# Designing a minibinder against the TraK domain-containing protein of *Arsenophonus nasoniae*

Target, TraK domain-containing protein: MNKLLFCLSFMLISTSIRAESLTVSPHSVVRLSVSNREPNVIAVMNDRIVEANSAAGKLADKKATDSGALIFTTEETTPFSLYIETEKGFGFTVNAIPVKKSQGINVSVMNAEAKADAVAQAWEK

Starting minibinder: PNMLAVFEVLQSYYGDELEEMKSYLMEFVQAQIDKAIEELNQNGDKIEKLIEMLKDLLSAIENAQSLEDVREASEKFDKEVEALENQ

In silico complex, binder last:
Amino acid sequence: MNKLLFCLSFMLISTSIRAESLTVSPHSVVRLSVSNREPNVIAVMNDRIVEANSAAGKLADKKATDSGALIFTTEETTPFSLYIETEKGFGFTVNAIPVKKSQGINVSVMNAEAKADAVAQAWEK
Amino acid sequence: PNMLAVFEVLQSYYGDELEEMKSYLMEFVQAQIDKAIEELNQNGDKIEKLIEMLKDLLSAIENAQSLEDVREASEKFDKEVEALENQ
Repeated sequence: MNKLLFCLSFMLISTSIRAESLTVSPHSVVRLSVSNREPNVIAVMNDRIVEANSAAGKLADKKATDSGALIFTTEETTPFSLYIETEKGFGFTVNAIPVKKSQGINVSVMNAEAKADAVAQAWEK
Repeated sequence: PNMLAVFEVLQSYYGDELEEMKSYLMEFVQAQIDKAIEELNQNGDKIEKLIEMLKDLLSAIENAQSLEDVREASEKFDKEVEALENQ
């Protein structure tokens, strides 16, 4: 076995294990490519999703976790709107763009206004 | 002002993401510099010192190579503010 084959095997790719993060303003629309093959996860940092609505039939399943994350599947092939509202009153719309993926998305959303308010409050103390 | 509290709030959002922490913190500290410059004409001596402390903090955050560096810079700033407020 040649040393060239061993050199090629050292090119192991380290995959990221972090959820993607996204900063979103209240009442805004964000575009997300979502899997139409596997479950997708959306969470709002330091909050809990309590409402997730789309037109009838666009979500094949939806479920909230104990931590307040949204898990959903879709069979759609064309874009659709998904409205999300949280326990703390943060609302935004996802313009979901279905794609053929073997892995669903895992996105952590940051409420831009809540983050700024929490920082301002911490600064004053 | 309490930079350690700000750091901890931002860590709850960004976790261990150093570059995102630096980006947000640098913008935040710059905004405080700008605000302090606006207030300079009313409380000149203390405001001038606060501005220099904020500029030192901004530089320390920009040059930080780890979250521990950021934490140490934040602690130093907080101690200097306590000293300034006790004058």

Nothing here was measured: the structures, and the effect of each sequence change on binding, were all inferred with a structure prediction model.

## Helix 1 beside Trp123

The first variant, p.Val6Ile, weakened predicted binding, so the starting design remained the current lead. Binder Val6 sits on helix 1, where it packed against Val119, Ala122 and Trp123 of the target. Isoleucine is just as greasy but one carbon larger, and its variant gave no reliable placement against the target. A likely reason is that this spot has little room for extra bulk.

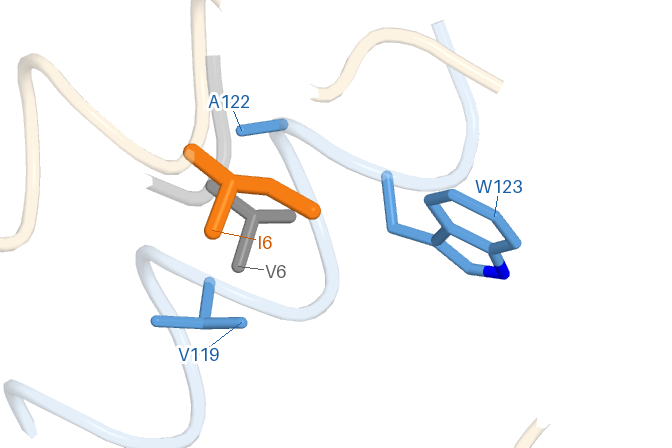
Close-up of p.Val6Ile, with the old side chain in gray, the new one in orange and target residues Val119, Ala122 and Trp123 in blue. Only one of the repeated predictions is pictured each time, with dashes for its possible hydrogen bonds; a bond that most other predictions lack is treated as absent in the text.

## The loop after helix 1 and the binder's outer positions

In p.Glu17Asp, predicted binding was essentially unchanged, and the mutation was not carried forward. Residue 17 lies in the loop between helices 1 and 2 of the binder. Neither the glutamate nor the shorter aspartate held a lasting contact with the target. Both are negatively charged, so the swap altered little beyond side-chain length, which fits the flat result.

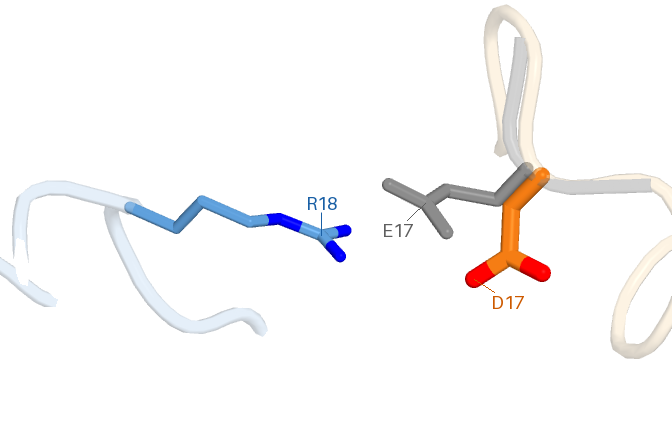
Close-up of p.Glu17Asp, with target residue Arg18 drawn.

The next variant combined p.Glu17Asp/p.Glu20Gly/p.Glu38Ala/p.Lys76Glu. The modelled interface improved, and this became the current lead. Glu20 and Glu38 are on helix 2 and Lys76 is on helix 4; none of them touched the target before or after the change. Asp17 now came within marginal reach of target Arg18 and Ser21. An acid near an arginine is a favorable pairing of charges, but so slight a contact can't be given the credit, especially as the four mutations were never separated.

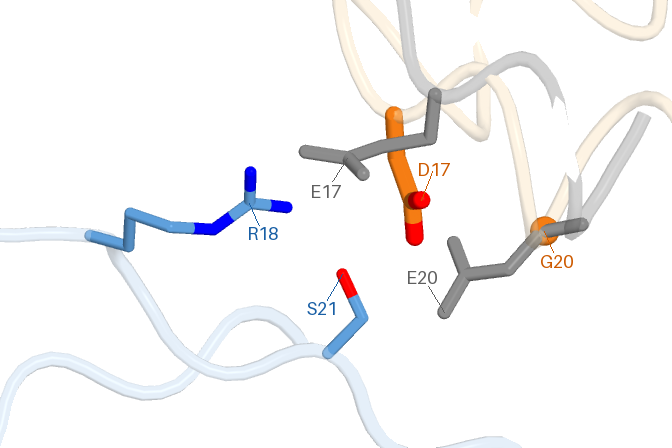
Close-up of p.Glu17Asp and p.Glu20Gly, with target residues Arg18 and Ser21 drawn.

On helix 3, p.Glu52Pro was added to that design. Predicted binding was stronger again, and the proline was kept. Position 52 did not meet the target with either residue, so its contacts offer no explanation. The result is also a surprising one, since proline usually disturbs a helix when placed inside it. Anyone reusing this mutation should first check that the binder still folds.

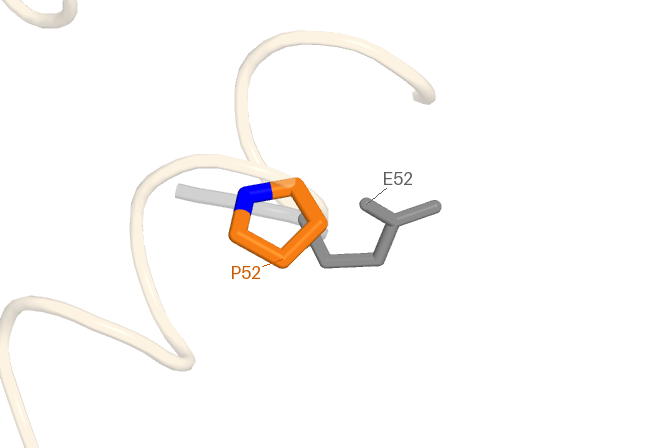
Close-up of p.Glu52Pro, where no target residue is close enough to be drawn.

A variant carrying p.Asn43Asp followed, and the modelled interface improved by a large margin, making it the current lead. Residue 43 is in the loop joining helices 2 and 3, away from the target. The mutation replaced a neutral amide with a negatively charged acid of nearly the same size. With no target contact on either side of the change, the size of the gain remains unexplained.

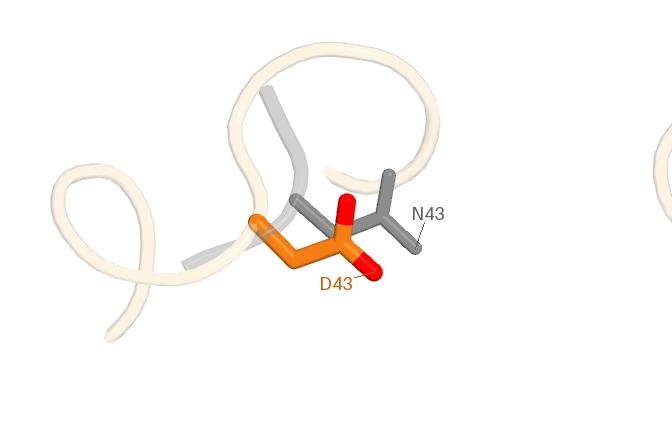
Close-up of p.Asn43Asp, where no target residue is close enough to be drawn.

## The tyrosines of helix 1 and the Lys115 surface

Four aromatic or greasy positions changed together in p.Val6Ile/p.Tyr13Trp/p.Tyr14Phe/p.Phe77Tyr. The modelled interface deteriorated severely, and the current lead stood. In that lead, binder Tyr13 packed against Met45, Asn46, Met110 and Lys115 of the target, while its neighbor Tyr14 packed on Met110 and Lys115 and hydrogen-bonded to Lys115. Phe77, on helix 4, lay against Trp123. None of the four replacements was placed reliably. Tryptophan is bulkier than tyrosine, and phenylalanine lacks the hydroxyl, but this variant alone can't show which change did the harm.

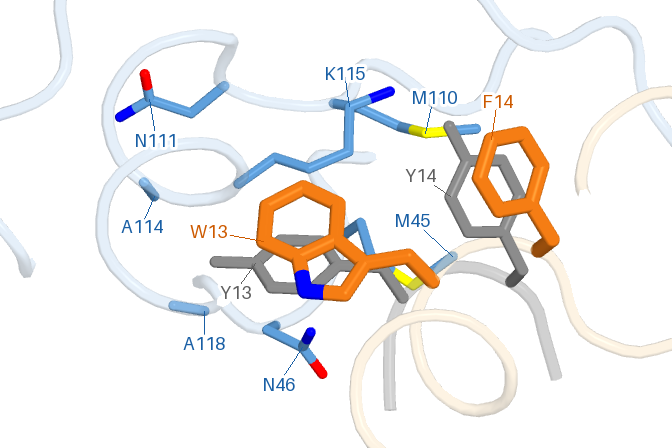
Close-up of p.Tyr13Trp and p.Tyr14Phe, with target residues Met45, Asn46, Met110, Asn111, Ala114, Lys115 and Ala118 drawn.

The variant p.Tyr14Glu/p.Tyr24Gln/p.Gln32Leu/p.Leu54Tyr also made predicted binding much weaker and was set aside. Tyr24, on helix 2, had packed on target Lys115 and Val119; Gln24 only grazed Lys115. Glu14 likewise kept no more than a fringe contact with that lysine, despite its opposite charge. Leu32 still lay on Trp123, and Tyr54 met the same tryptophan as marginally as Leu54 had. Nearby, binder Ser12 lost its hydrogen bond to target Asn46. The pattern suggests that charge attraction could not replace the broad surfaces of two aromatic rings, though the mutations were not tested apart.

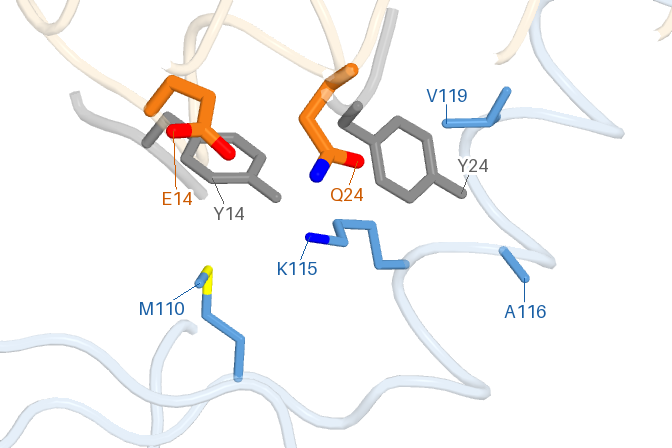
Close-up of p.Tyr14Glu and p.Tyr24Gln, with target residues Met110, Lys115, Ala116 and Val119 drawn.

Two helix 1 positions changed in p.Ser12Pro/p.Tyr14Trp. Predicted binding fell sharply, and neither mutation was retained. Ser12 had hydrogen-bonded to target Asn46, and Tyr14 had both packed on and hydrogen-bonded to Lys115. Neither new residue had a dependable position at the interface. Proline has no hydroxyl and is a poor fit within a helix, while tryptophan is larger than tyrosine and lacks its hydroxyl. Either change could plausibly hurt, and the pair leaves their shares unknown.

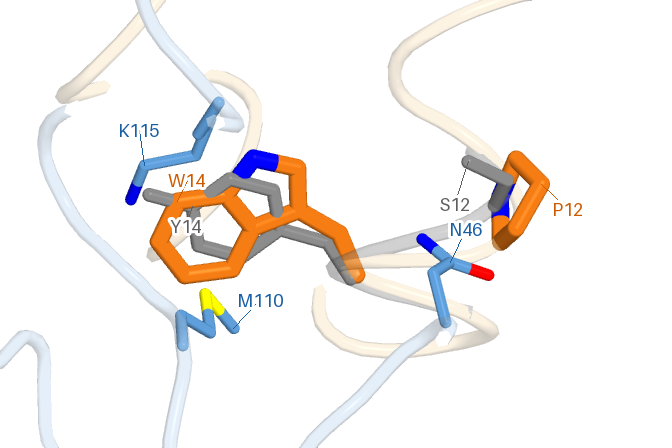
Close-up of p.Ser12Pro and p.Tyr14Trp, laid onto the earlier design's pose, with target residues Asn46, Met110 and Lys115 drawn.

## Helix 2 against Trp123

With p.Gln32Ile, the modelled interface deteriorated, and glutamine stayed in the current lead. Residue 32 is on helix 2 and packed against target Trp123 both before and after the mutation. Elsewhere, the backbone hydrogen bond between binder Asn2 and Trp123 disappeared, while Asp17 gained a hydrogen bond to target Ser21. Isoleucine has no polar end, which may suit this position less well than a side chain that has one.

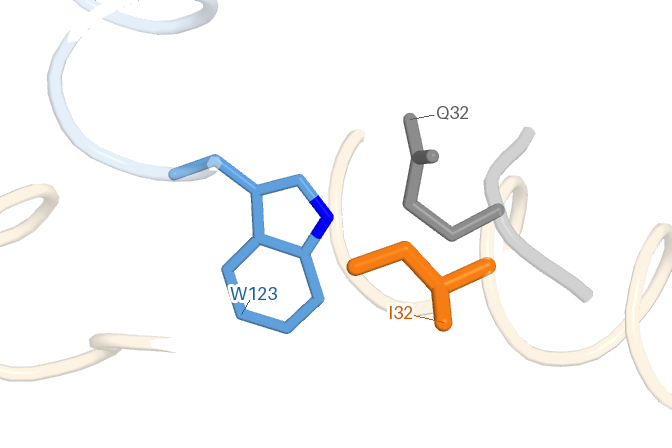
Close-up of p.Gln32Ile, with target residue Trp123 drawn.

The variant p.Ala5Val/p.Phe28Met gave weaker predicted binding and was not adopted. On helix 1, Val5 kept the packing of Ala5 against target Ala122. On helix 2, Phe28 had covered both Val119 and Trp123, but Met28 kept only Trp123. Binder Val6 also stopped packing on Val119, and the backbone hydrogen bond from Asn2 to Trp123 was lost. Losing a flat aromatic ring beside Val119 may have contributed, but the effect of the added bulk at position 5 was not isolated.

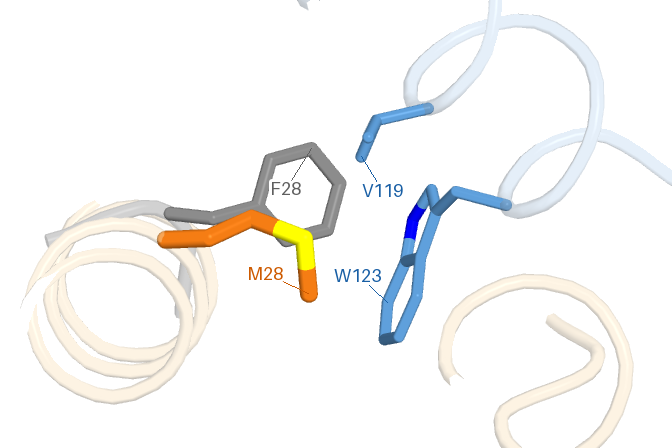
Close-up of p.Phe28Met, with target residues Val119 and Trp123 drawn.

## Val6 and Tyr13 on helix 1

In p.Val6Glu, predicted binding was far weaker, so valine was kept. The valine had packed against Val119, Ala122 and Trp123 of the target; the glutamate could not be placed there with any confidence. A charged side chain is poorly matched to such a greasy patch, which probably explains the heavy loss.

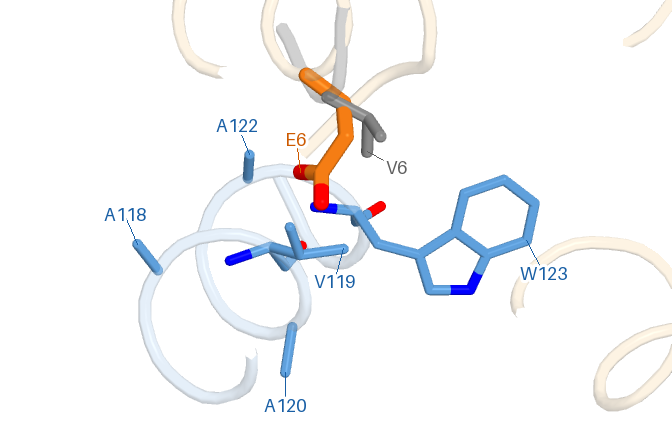
Close-up of p.Val6Glu, laid onto the earlier design's pose, with target residues Ala118, Val119, Ala120, Ala122 and Trp123 drawn.

Helices 1 and 2 were both altered in p.Tyr13His/p.Gln32Thr, and the modelled interface became much worse. The current lead was unchanged. Tyr13 had spanned target Met45, Asn46, Met110 and Lys115, and Gln32 had packed on Trp123. Histidine and threonine are both smaller than the residues they replaced, and neither settled into a trustworthy pose. Reduced reach is a reasonable suspicion, but the two positions can't be judged separately here.

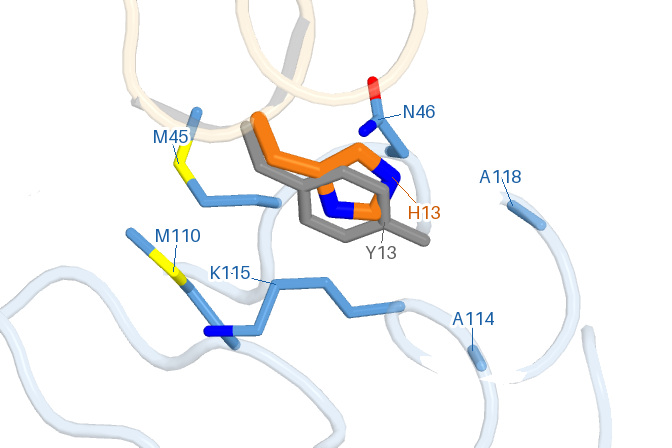
Close-up of p.Tyr13His, laid onto the earlier design's pose, with target residues Met45, Asn46, Met110, Ala114, Lys115 and Ala118 drawn.

## Position 32 and the neighboring aromatics

The variant p.Gln32Lys/p.Met53Ile strengthened predicted binding and became the current lead. Lys32 packed on target Trp123, just as Gln32 had. Residue 53, on helix 3, had no lasting contact with the target in either form. Lysine pairs a long greasy stem with a charged end, so it can lie along an aromatic ring, but this joint result does not show that it was responsible for the gain.

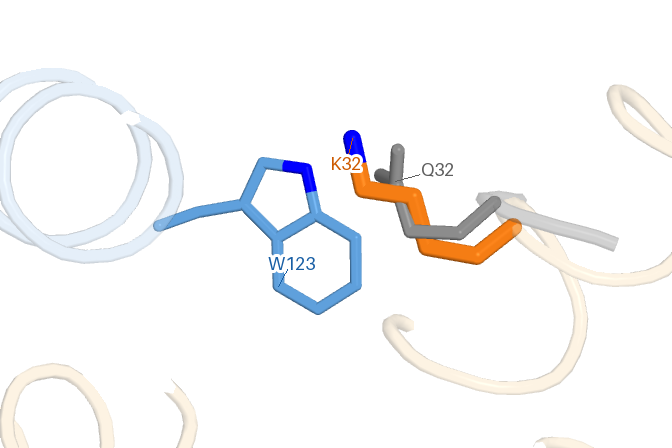
Close-up of p.Gln32Lys, with target residue Trp123 drawn.

Next came p.Tyr13Phe/p.Tyr24Lys, for which predicted binding was much weaker; both tyrosines were retained. Phe13 still packed on target Met110 and Lys115 but lost Met45 and Asn46. Lys24 barely reached Lys115 and no longer packed on Val119. Two positive charges repel, so a lysine facing Lys115 is a likely part of the problem, although the missing hydroxyl at position 13 may matter too.

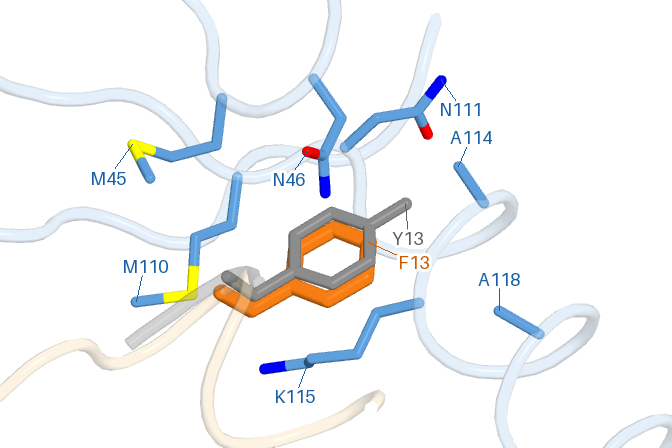
Close-up of p.Tyr13Phe, with target residues Met45, Asn46, Met110, Asn111, Ala114, Lys115 and Ala118 drawn.

The single reversal p.Lys32Gln left predicted binding about the same, and lysine stayed in the current lead. Both side chains packed on target Trp123. They are similarly long and flexible with polar ends, which may be why they were interchangeable here. The result also means that the earlier gain can't be assigned to lysine.

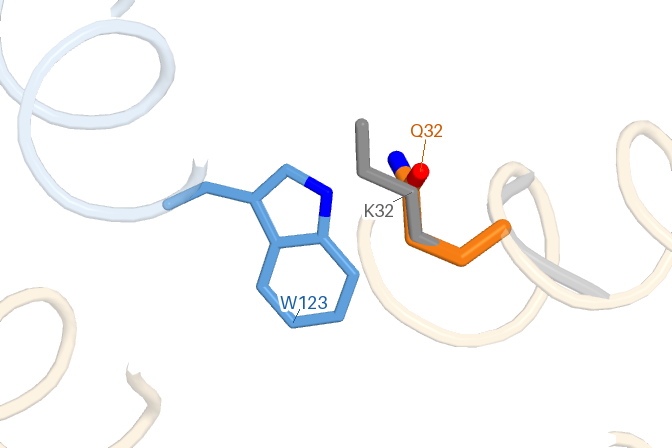
Close-up of p.Lys32Gln, with the old binder laid onto the new pose and target residue Trp123 drawn.

## Phe77 and Tyr14

On helix 4, p.Phe77Tyr caused a large deterioration in the modelled interface and was rejected. Tyr77 still packed on target Trp123, but at a distance Tyr13 lost its packing on Met45. The mutation added only a hydroxyl, so a polar group seems unwelcome at this greasy contact.

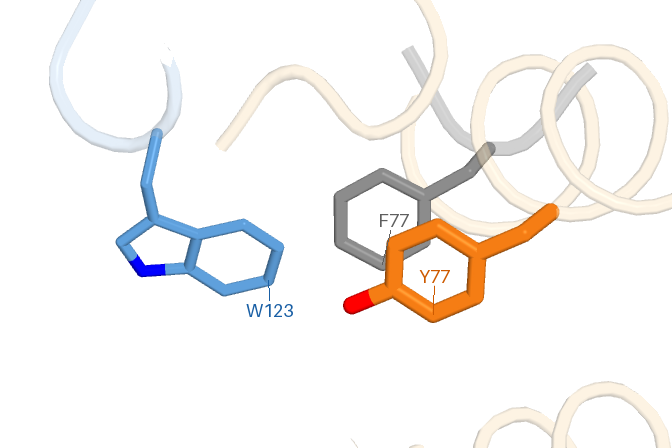
Close-up of p.Phe77Tyr, with target residue Trp123 drawn.

The reverse kind of change, p.Tyr14Phe, removed a hydroxyl from helix 1. Predicted binding was weaker, and tyrosine was kept. Phe14 still packed on target Met110 but lost both its packing on Lys115 and the hydrogen bond to it. As the only mutation in this variant, it points to the hydroxyl as the useful feature.

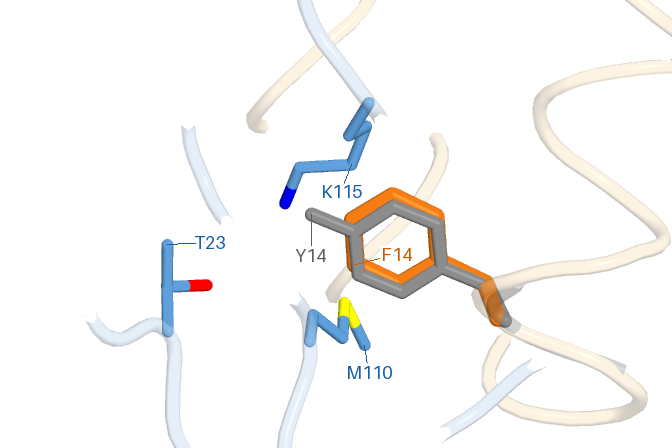
Close-up of p.Tyr14Phe, with target residues Thr23, Met110 and Lys115 drawn.

## The complete design

The overall best was the lead carrying Lys32 and Ile53, together with Asp17, Gly20, Ala38, Asp43, Pro52 and Glu76. Its predicted binding was far stronger than that of the starting design, and its interface was modelled with confidence.

Final minibinder: PNMLAVFEVLQSYYGDDLEGMKSYLMEFVQAKIDKAIAELNQDGDKIEKLIPILKDLLSAIENAQSLEDVREASEEFDKEVEALENQ

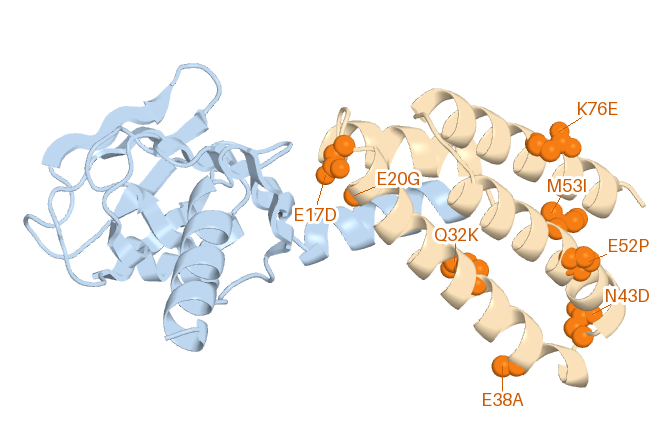
The whole final complex, with the target in pale blue, the binder in pale orange and the side chains that differ from the start as orange spheres.

## What this target wants from a binder

The predictions favor a compact, greasy contact around target Val119, Ala122 and Trp123. Valine at binder position 6 suited it better than isoleucine or, especially, glutamate. Phenylalanine at 77 was clearly preferred to tyrosine. Phenylalanine at 28 also looks valuable, though it was tested only alongside a change at Ala5.

Around target Met45, Asn46, Met110 and Lys115, the predictions favor tyrosine at binder positions 13 and 14. The hydroxyl of Tyr14 has direct support from a single mutation; the case for Tyr13 rests on joint variants. Tyr24 and Ser12 are also best kept, with the same reservation. Extra positive charge near Lys115 is a sensible thing to avoid.

At position 32, against Trp123, a long side chain with a polar end is favored: lysine and glutamine performed alike, and isoleucine did worse. Away from the interface, Asp43 and Pro52 each brought a predicted gain that contacts do not explain. They are worth keeping in this design, but not worth treating as general rules.